The target was a DUF2283 domain-containing protein from unclassified Mesotoga.

Target sequence: MKTTIDGYNIIYDDYSDVLYVKERGKISDRGKPFEDDFIILRRNSQTGETVGLTLIDFCKLYRSNYFNDKKLPSPFSIALIDKIASRLDRGK

Starting minibinder: SDLSDAEIRSIAMSIVVRLLENTVFKSLEAAENAAVEEFKKSGPSARDIRRFREAAIKVVRAFHNPWAEQQ

This is the structural model for those sequences.
Amino acid sequence: MKTTIDGYNIIYDDYSDVLYVKERGKISDRGKPFEDDFIILRRNSQTGETVGLTLIDFCKLYRSNYFNDKKLPSPFSIALIDKIASRLDRGK
Amino acid sequence: SDLSDAEIRSIAMSIVVRLLENTVFKSLEAAENAAVEEFKKSGPSARDIRRFREAAIKVVRAFHNPWAEQQ
């Protein structure tokens, strides 16, 4: 899946169950592990700004409510994750 | 297998992060193969090597910039 939701560019790789999220129009050229082995912050290396997320095993973990208690960095939130998951279900 | 799923994931993240910090790879496959070769140095079972490869594929892809050609 490749789409845009609320100004975020979204790519979901269903082969690997990896979700990519980036603010539209921003550069993402560096990854940094967050708190665990499933979440990578996407960063602009020139500004140091976090501009996106990569979520490993996205559908697997979403079904188990893994993300509900995560303190994702602003502006990323569970509300955005819920919208992305809803869009993936519509493609059934 | 001798390793847990959590141990496999943690090792895959650690190895891939270190490799990508120190090397520019020609392809995702090259990075994946390098990660597997590093893991093999600890003498894991054939089953753990297969489990590691699957985890490393996800980690290498997760660090990839899928928008690079959309700029």
């Amino acid at each position: 899946m490749k789409t845009t939701i609320d100004g975020y560019n979204i790519i979901y790789d269903d082969y690997s169950d990896v979700l990519y999220v980036k603010e539209r129009g921003k550069i993402s050229d560096r990854g940094k592990p967050f708190e665990d082995d499933f979440i990578i912050l996407r960063r602009n290396s020139q500004t140091g700004e976090t501009v996106g997320l990569t979520l490993i095993d996205f559908c697997k973990l979403y079904r188990s409510n893994y993300f509900n208690d995560k303190k994702l960095p602003s502006p990323f939130s569970i509300a955005l994750i819920d919208k992305i998951a809803s869009r993936l279900d519509r493609g059934k | 297998s001798d390793l847990s799923d959590a141990e496999i994931r943690s090792i895959a993240m650690s190895i891939v992060v270190r490799l990508l910090e120190n090397t520019v790879f020609k392809s995702l496959e090259a990075a994946e193969n390098a990660a597997v070769e590093e893991f093999k140095k600890s003498g894991p079972s054939a089953r753990d090597i297969r489990r590691f490869r699957e985890a490393a594929i996800k980690v290498v892809r997760a660090f990839h910039n899928p928008w690079a050609e959309q700029q």

Every structure and every effect on binding described here was computed, not measured in an experiment.

## Round 1: R9E

R9E, in the binder's first helix, was predicted to be deleterious. Arg9 had rested against target Phe38, and glutamate kept that contact but brought a negative charge close to target Asp57. Repulsion between the two carboxylates was a likely cause of the loss. The starting design remained the parent.

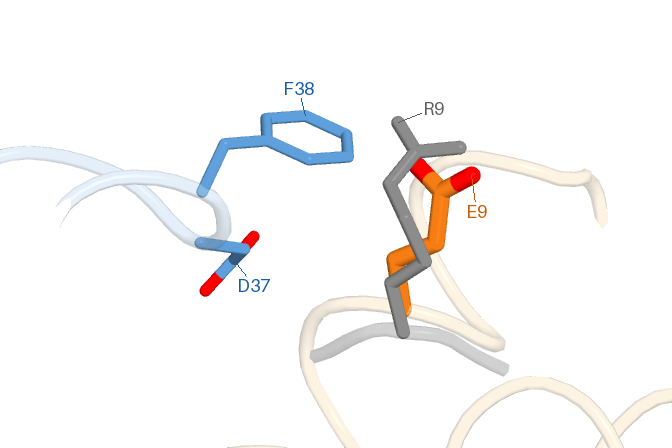
R9E with target Asp37 and Phe38, showing the old side chain in gray, the new one in orange and target residues in blue. Here and below, any dashes link polar atoms that lie close in one sampled model; only those that persist from model to model count as bonds in the text.

## Round 2: S10K

S10K, one position along helix 1, was computed to be neutral. Serine had only grazed Asp37 in a target loop, and lysine did the same, forming no salt bridge despite its opposite charge. Binder Arg9 picked up a contact with that aspartate, to no evident benefit. The substitution was not kept.

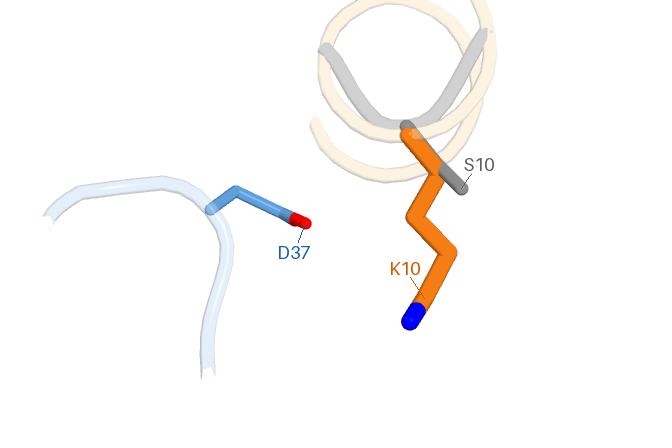
The binder's S10K substitution beside target Asp37.

## Round 3: R61M

With R61M, in helix 3, the design ranked level with the parent. Arg61 had formed a salt bridge with target Asp13 and a backbone hydrogen bond to target Tyr20. Methionine kept the backbone bond and lay against target Asp13 and Ser16, while binder Lys58 lost its contact with that serine. The new packing may have offset the missing salt bridge. Arg61 stayed.

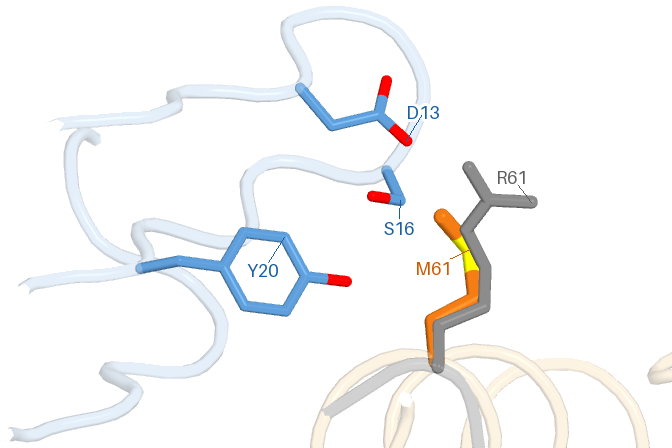
R61M shown with Asp13, Ser16 and Tyr20 of the target.

## Round 4: R9Q

R9Q outperformed the parent in silico. Where arginine had simply leaned on target Phe38, glutamine contacted both Phe38 and its neighbor Asp37, and hydrogen-bonded to the Asp37 backbone. Loops often leave backbone groups free to pair with a neutral amide, and this added bond plausibly explained the gain. The Gln9 design became the parent.

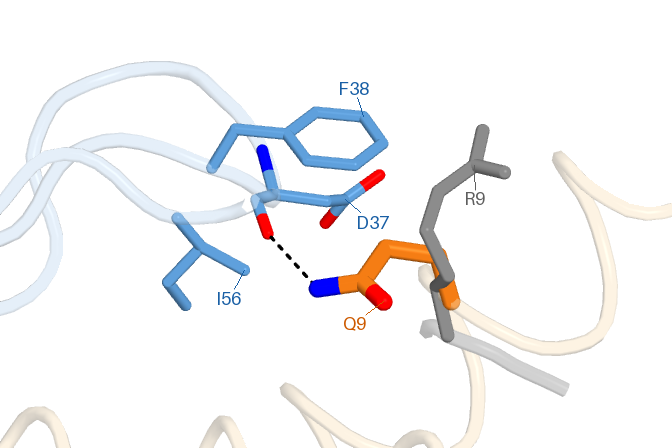
R9Q with target residues Asp37, Phe38 and Ile56.

## Round 5: S10L

S10L gave a predicted loss. Leucine packed against target Asp37, which serine had scarcely reached. Placing a hydrocarbon against a carboxylate can displace water without supplying a polar partner, which may have made the closer contact costly. Ser10 was retained.

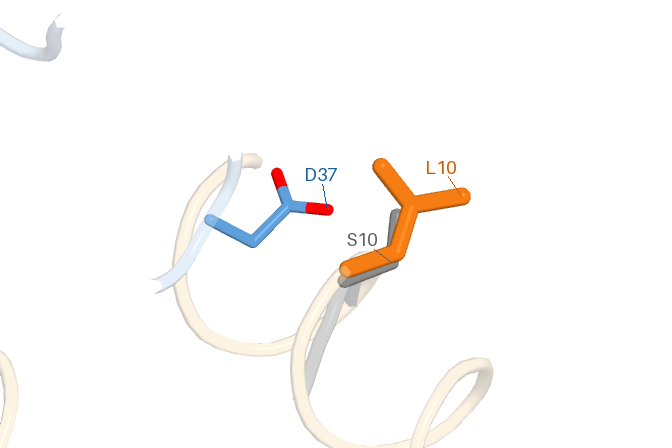
Close-up of S10L and the target's Asp37.

## Round 6: R61A

R61A ranked lower than the parent and was dropped. The backbone hydrogen bond to target Tyr20 survived, and Arg61 had shown no salt bridge in this parent's model, so the contacts did not account for the result. Since methionine had been tolerated, a long side chain may have contributed something that alanine could not.

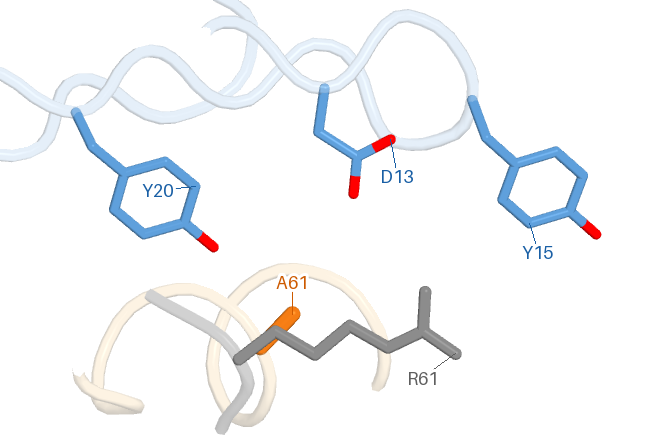
R61A alongside target Asp13, Tyr15 and Tyr20.

## Round 7: F63V

F63V, at the end of helix 3, was computed to be unfavorable. The phenyl ring had lain across target Gly31, Pro33 and Ile40, a largely nonpolar patch on the strands. Valine gave up this packing and instead made a main-chain hydrogen bond with the Gly31 backbone, apparently a poor exchange. The parent kept Phe63.

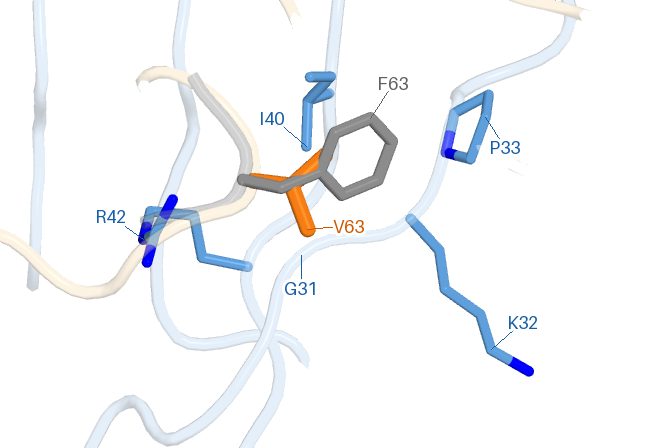
F63V with target Gly31, Lys32, Pro33, Ile40 and Arg42.

## Round 8: F63L

F63L underperformed in silico and was set aside. Leucine reached target Ile40 but not Gly31 or Pro33, and binder Ala62 lost its backbone hydrogen bond to target Thr54. Hydrophobicity alone seemed insufficient here, as a branched side chain covered less of the patch than the flat ring had.

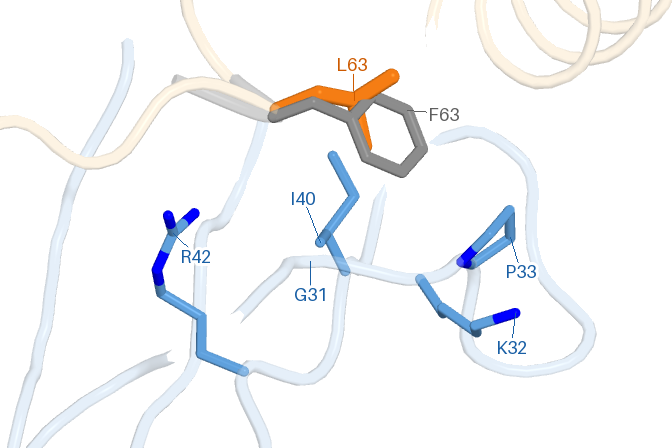
F63L among the target's Gly31, Lys32, Pro33, Ile40 and Arg42.

## Round 9: Q9W

Q9W produced a large predicted loss. Tryptophan touched target Ile56, abandoning glutamine's hydrogen bond and its packing on the Asp37 and Phe38 loop. Elsewhere, binder Met13, Val17 and Lys58 lost contact with target Asp37, Pro33 and Ser16, respectively. The spread of these changes suggested that the bulky indole had shifted helix 1 on the target. Gln9 stayed.

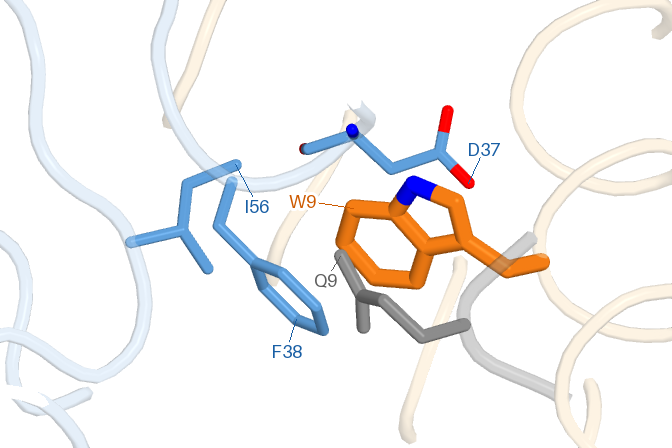
Q9W next to target Asp37, Phe38 and Ile56.

## Round 10: F63Y

F63Y was predicted to be deleterious. Tyrosine still met target Gly31 and Ile40 but no longer lay against Pro33. The added hydroxyl may have forced the ring to sit differently. Valine and leucine had also lost the proline contact, which pointed to it as part of phenylalanine's advantage. The parent was unchanged.

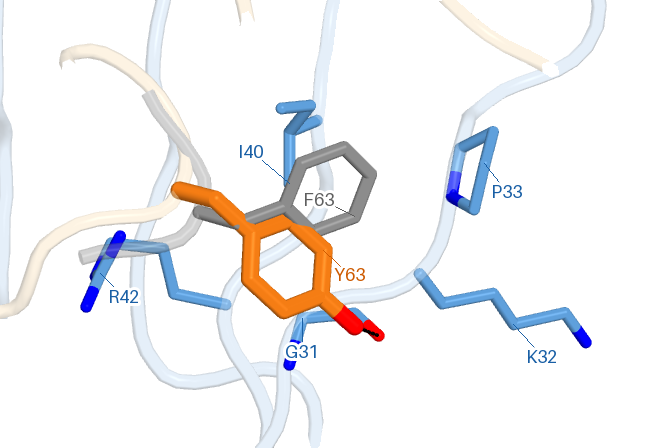
F63Y shown with target Gly31, Lys32, Pro33, Ile40 and Arg42.

## Round 11: A62E

A62E, in helix 3, ranked far lower than the parent and was discarded. Alanine had tucked its methyl group against target Thr54 and Ile56 while its backbone hydrogen-bonded to target Arg42 and Thr54. The glutamate variant could not be placed reliably on the target, leaving its contacts unknown. A long, charged side chain probably had no room at such close quarters.

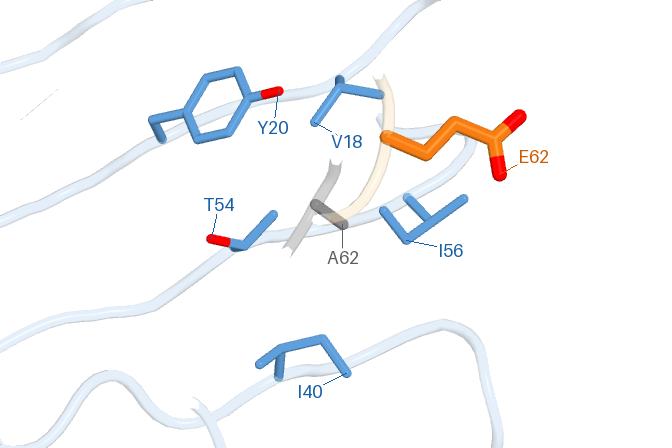
A62E with target Val18, Tyr20, Ile40, Thr54 and Ile56.

## Round 12: A62G

A62G was predicted to be beneficial. Glycine kept the backbone hydrogen bonds to target Arg42 and Thr54 but gave up the packing on Thr54 and Ile56, so the contacts alone did not explain the gain. Together with the glutamate result, it suggested a site tight enough that even a methyl group crowded it. Gly62 joined Gln9 in the new parent.

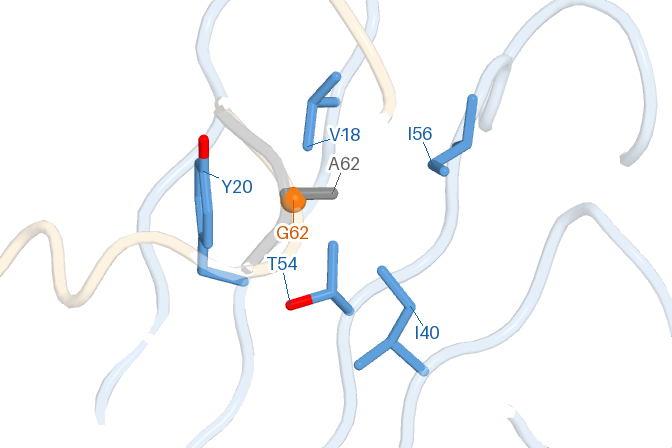
A62G amid Val18, Tyr20, Ile40, Thr54 and Ile56 of the target.

## Round 13: S10K

On the Gln9 and Gly62 parent, S10K made no appreciable predicted difference. Lysine now rested on target Asp37, in place of serine's marginal contact, but still formed no salt bridge. Extra contact at this apparent edge of the interface seemed to be worth little, and Ser10 remained.

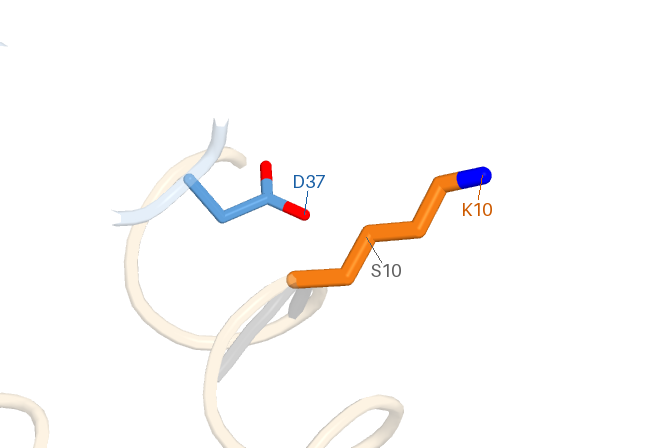
S10K and the nearby target residue Asp37.

## Round 14: Q9I

Q9I was computed to be strongly unfavorable. Isoleucine preserved the packing on target Asp37 and Phe38, but its side chain could not hydrogen-bond to the loop backbone. Binder Ser10 gained a hydrogen bond to target Asp37, and binder Lys58 and Arg61 gained contacts with target Asp57 and Tyr15, respectively, without making up the difference. Replacing a bonded amide with hydrocarbon beside an acidic loop was a plausible cause, though the size of the loss was not obvious from the contacts. Gln9 was kept.

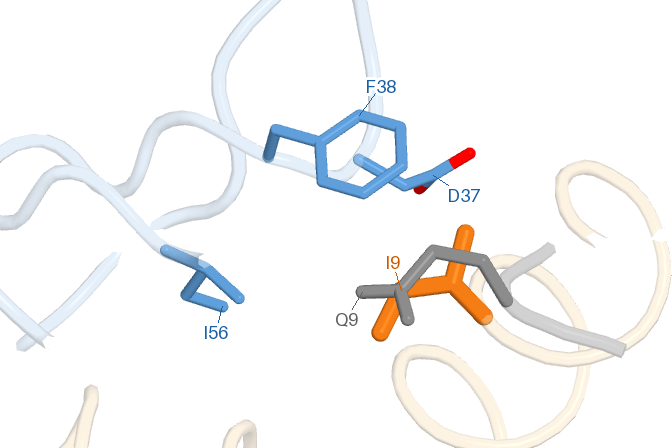
Q9I beside the target's Asp37, Phe38 and Ile56.

## Round 15: R61E

R61E underperformed the parent in silico and was not adopted. The salt bridge to target Asp13 gave way to a pair of neighboring negative charges, while the backbone bond to target Tyr20 persisted. Binder Lys58 also lost contact with target Ser16. That had happened with the tolerated methionine too, making repulsion the likelier explanation.

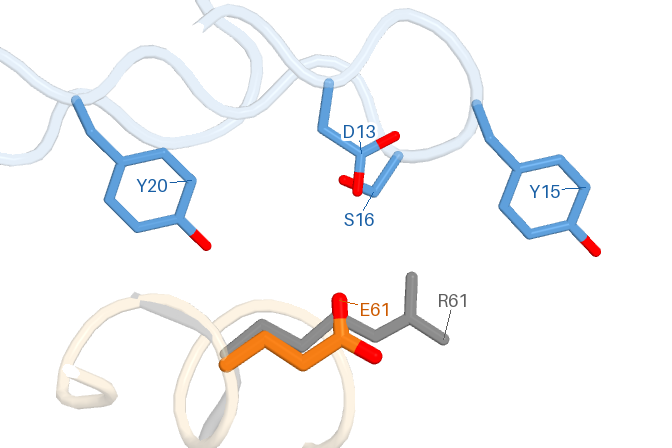
R61E with target Asp13, Tyr15, Ser16 and Tyr20.

## Round 16: Q9R

Q9R, which restored the starting residue, ranked lower. Arginine lay against target Asp37 and Phe38 but lacked the hydrogen bond to the Asp37 backbone. As with isoleucine, added contacts from binder Lys58 to target Asp57 and from binder Arg61 to target Tyr15 did not compensate. This supported the inference that glutamine's hydrogen bond mattered, and Gln9 stayed.

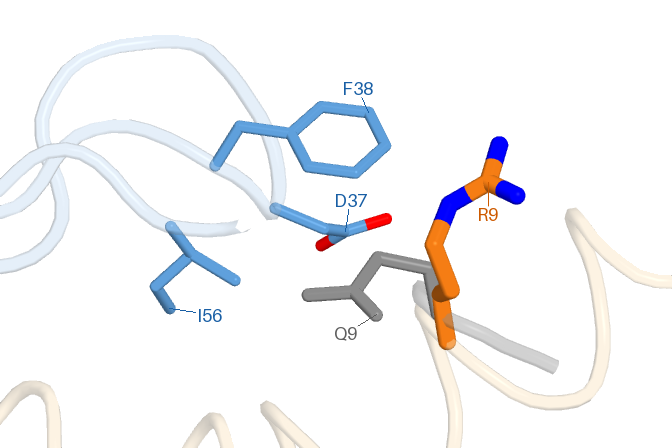
Close-up of Q9R with target Asp37, Phe38 and Ile56.

## Round 17: W67Y

W67Y, in the binder's C-terminal loop, brought a predicted gain. Tryptophan had covered target Asn9, Ile11, Tyr20, Val21 and Lys22 through packing alone. Tyrosine kept all of that packing except on Val21, and added hydrogen bonds to the target backbone at Asn9, Tyr20, Val21 and Lys22. Binder Gln71 also settled against target Lys22 and Ile27, and binder Lys58 against target Asp57. A smaller ring bearing a hydroxyl appeared to suit these strands, which offered both a packing surface and polar backbone groups. Tyr67 was carried forward.

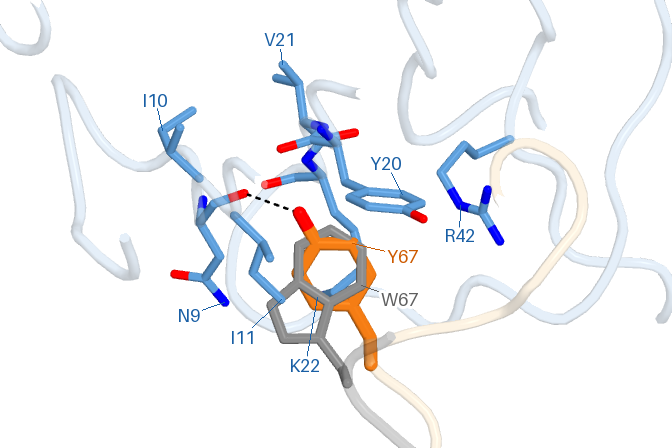
W67Y with target Asn9, Ile10, Ile11, Tyr20, Val21, Lys22 and Arg42.

## Round 18: S10K

On the parent carrying Tyr67, S10K was predicted to be deleterious and was not kept. Lysine again made fuller contact with target Asp37 than serine had. Binder Phe63 gained a contact with target Lys32, while binder Gln71 lost its contact with target Lys22. These distant changes hinted at a small shift in the binder's position, but did not clearly explain why a previously neutral substitution now carried a cost.

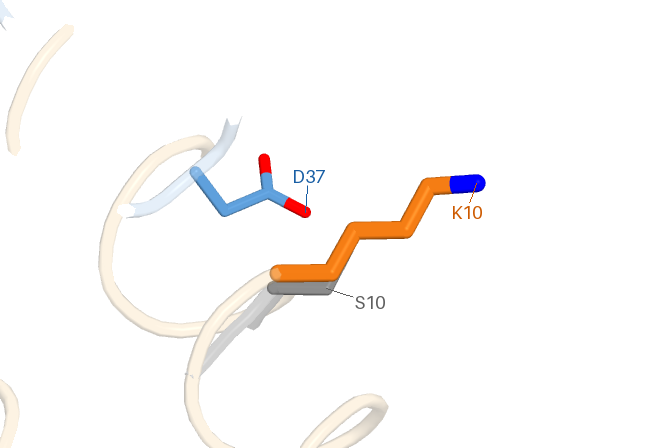
The S10K substitution with Asp37 of the target.

## The final design

The best design combined R9Q, A62G and W67Y. It ranked far higher than the starting design in silico, and its interface was modelled with confidence.

Final sequence: SDLSDAEIQSIAMSIVVRLLENTVFKSLEAAENAAVEEFKKSGPSARDIRRFREAAIKVVRGFHNPYAEQQ

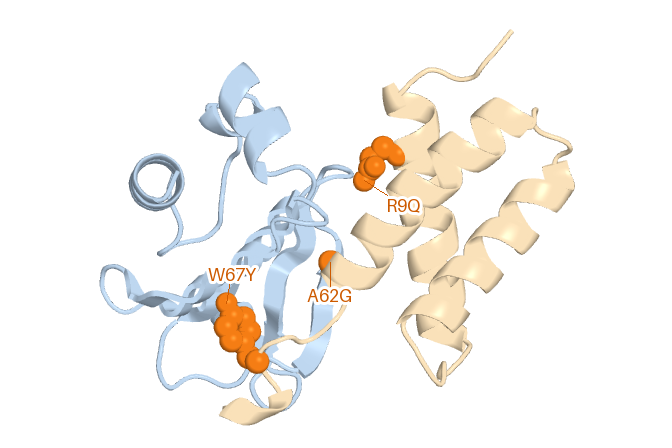
The whole final complex, with the target in pale blue, the binder in pale orange and the side chains changed from the start as orange spheres.

## What the predictions favored

On binder helix 1, the predictions favored glutamine at position 9, where it both packed on the target's Asp37 and Phe38 loop and hydrogen-bonded to its backbone. Binder Met13 and Val17 supplied nonpolar contacts around target Pro33, although neither was varied. Nothing tried at position 10 improved on serine.

On helix 3, they favored a long, non-acidic side chain at 61, glycine at 62, where the backbone bonded to target Arg42 and Thr54, and phenylalanine at 63 to span target Gly31, Pro33 and Ile40. In the following loop, tyrosine at 67 combined aromatic packing with hydrogen bonds to the target's main chain. The salt bridge from binder Lys58 to target Asp57 and the contacts of binder His64, Asn65 and Pro66 were present at both start and finish, but their importance went untested.

The predictions argued against acidic residues at binder positions 9 and 61, near target Asp57 and Asp13, and against large hydrophobic residues at 9 or 10, beside target Asp37. They also disfavored trimming position 61 to alanine, placing a long charged side chain at 62, and exchanging Phe63 for an aliphatic residue or tyrosine.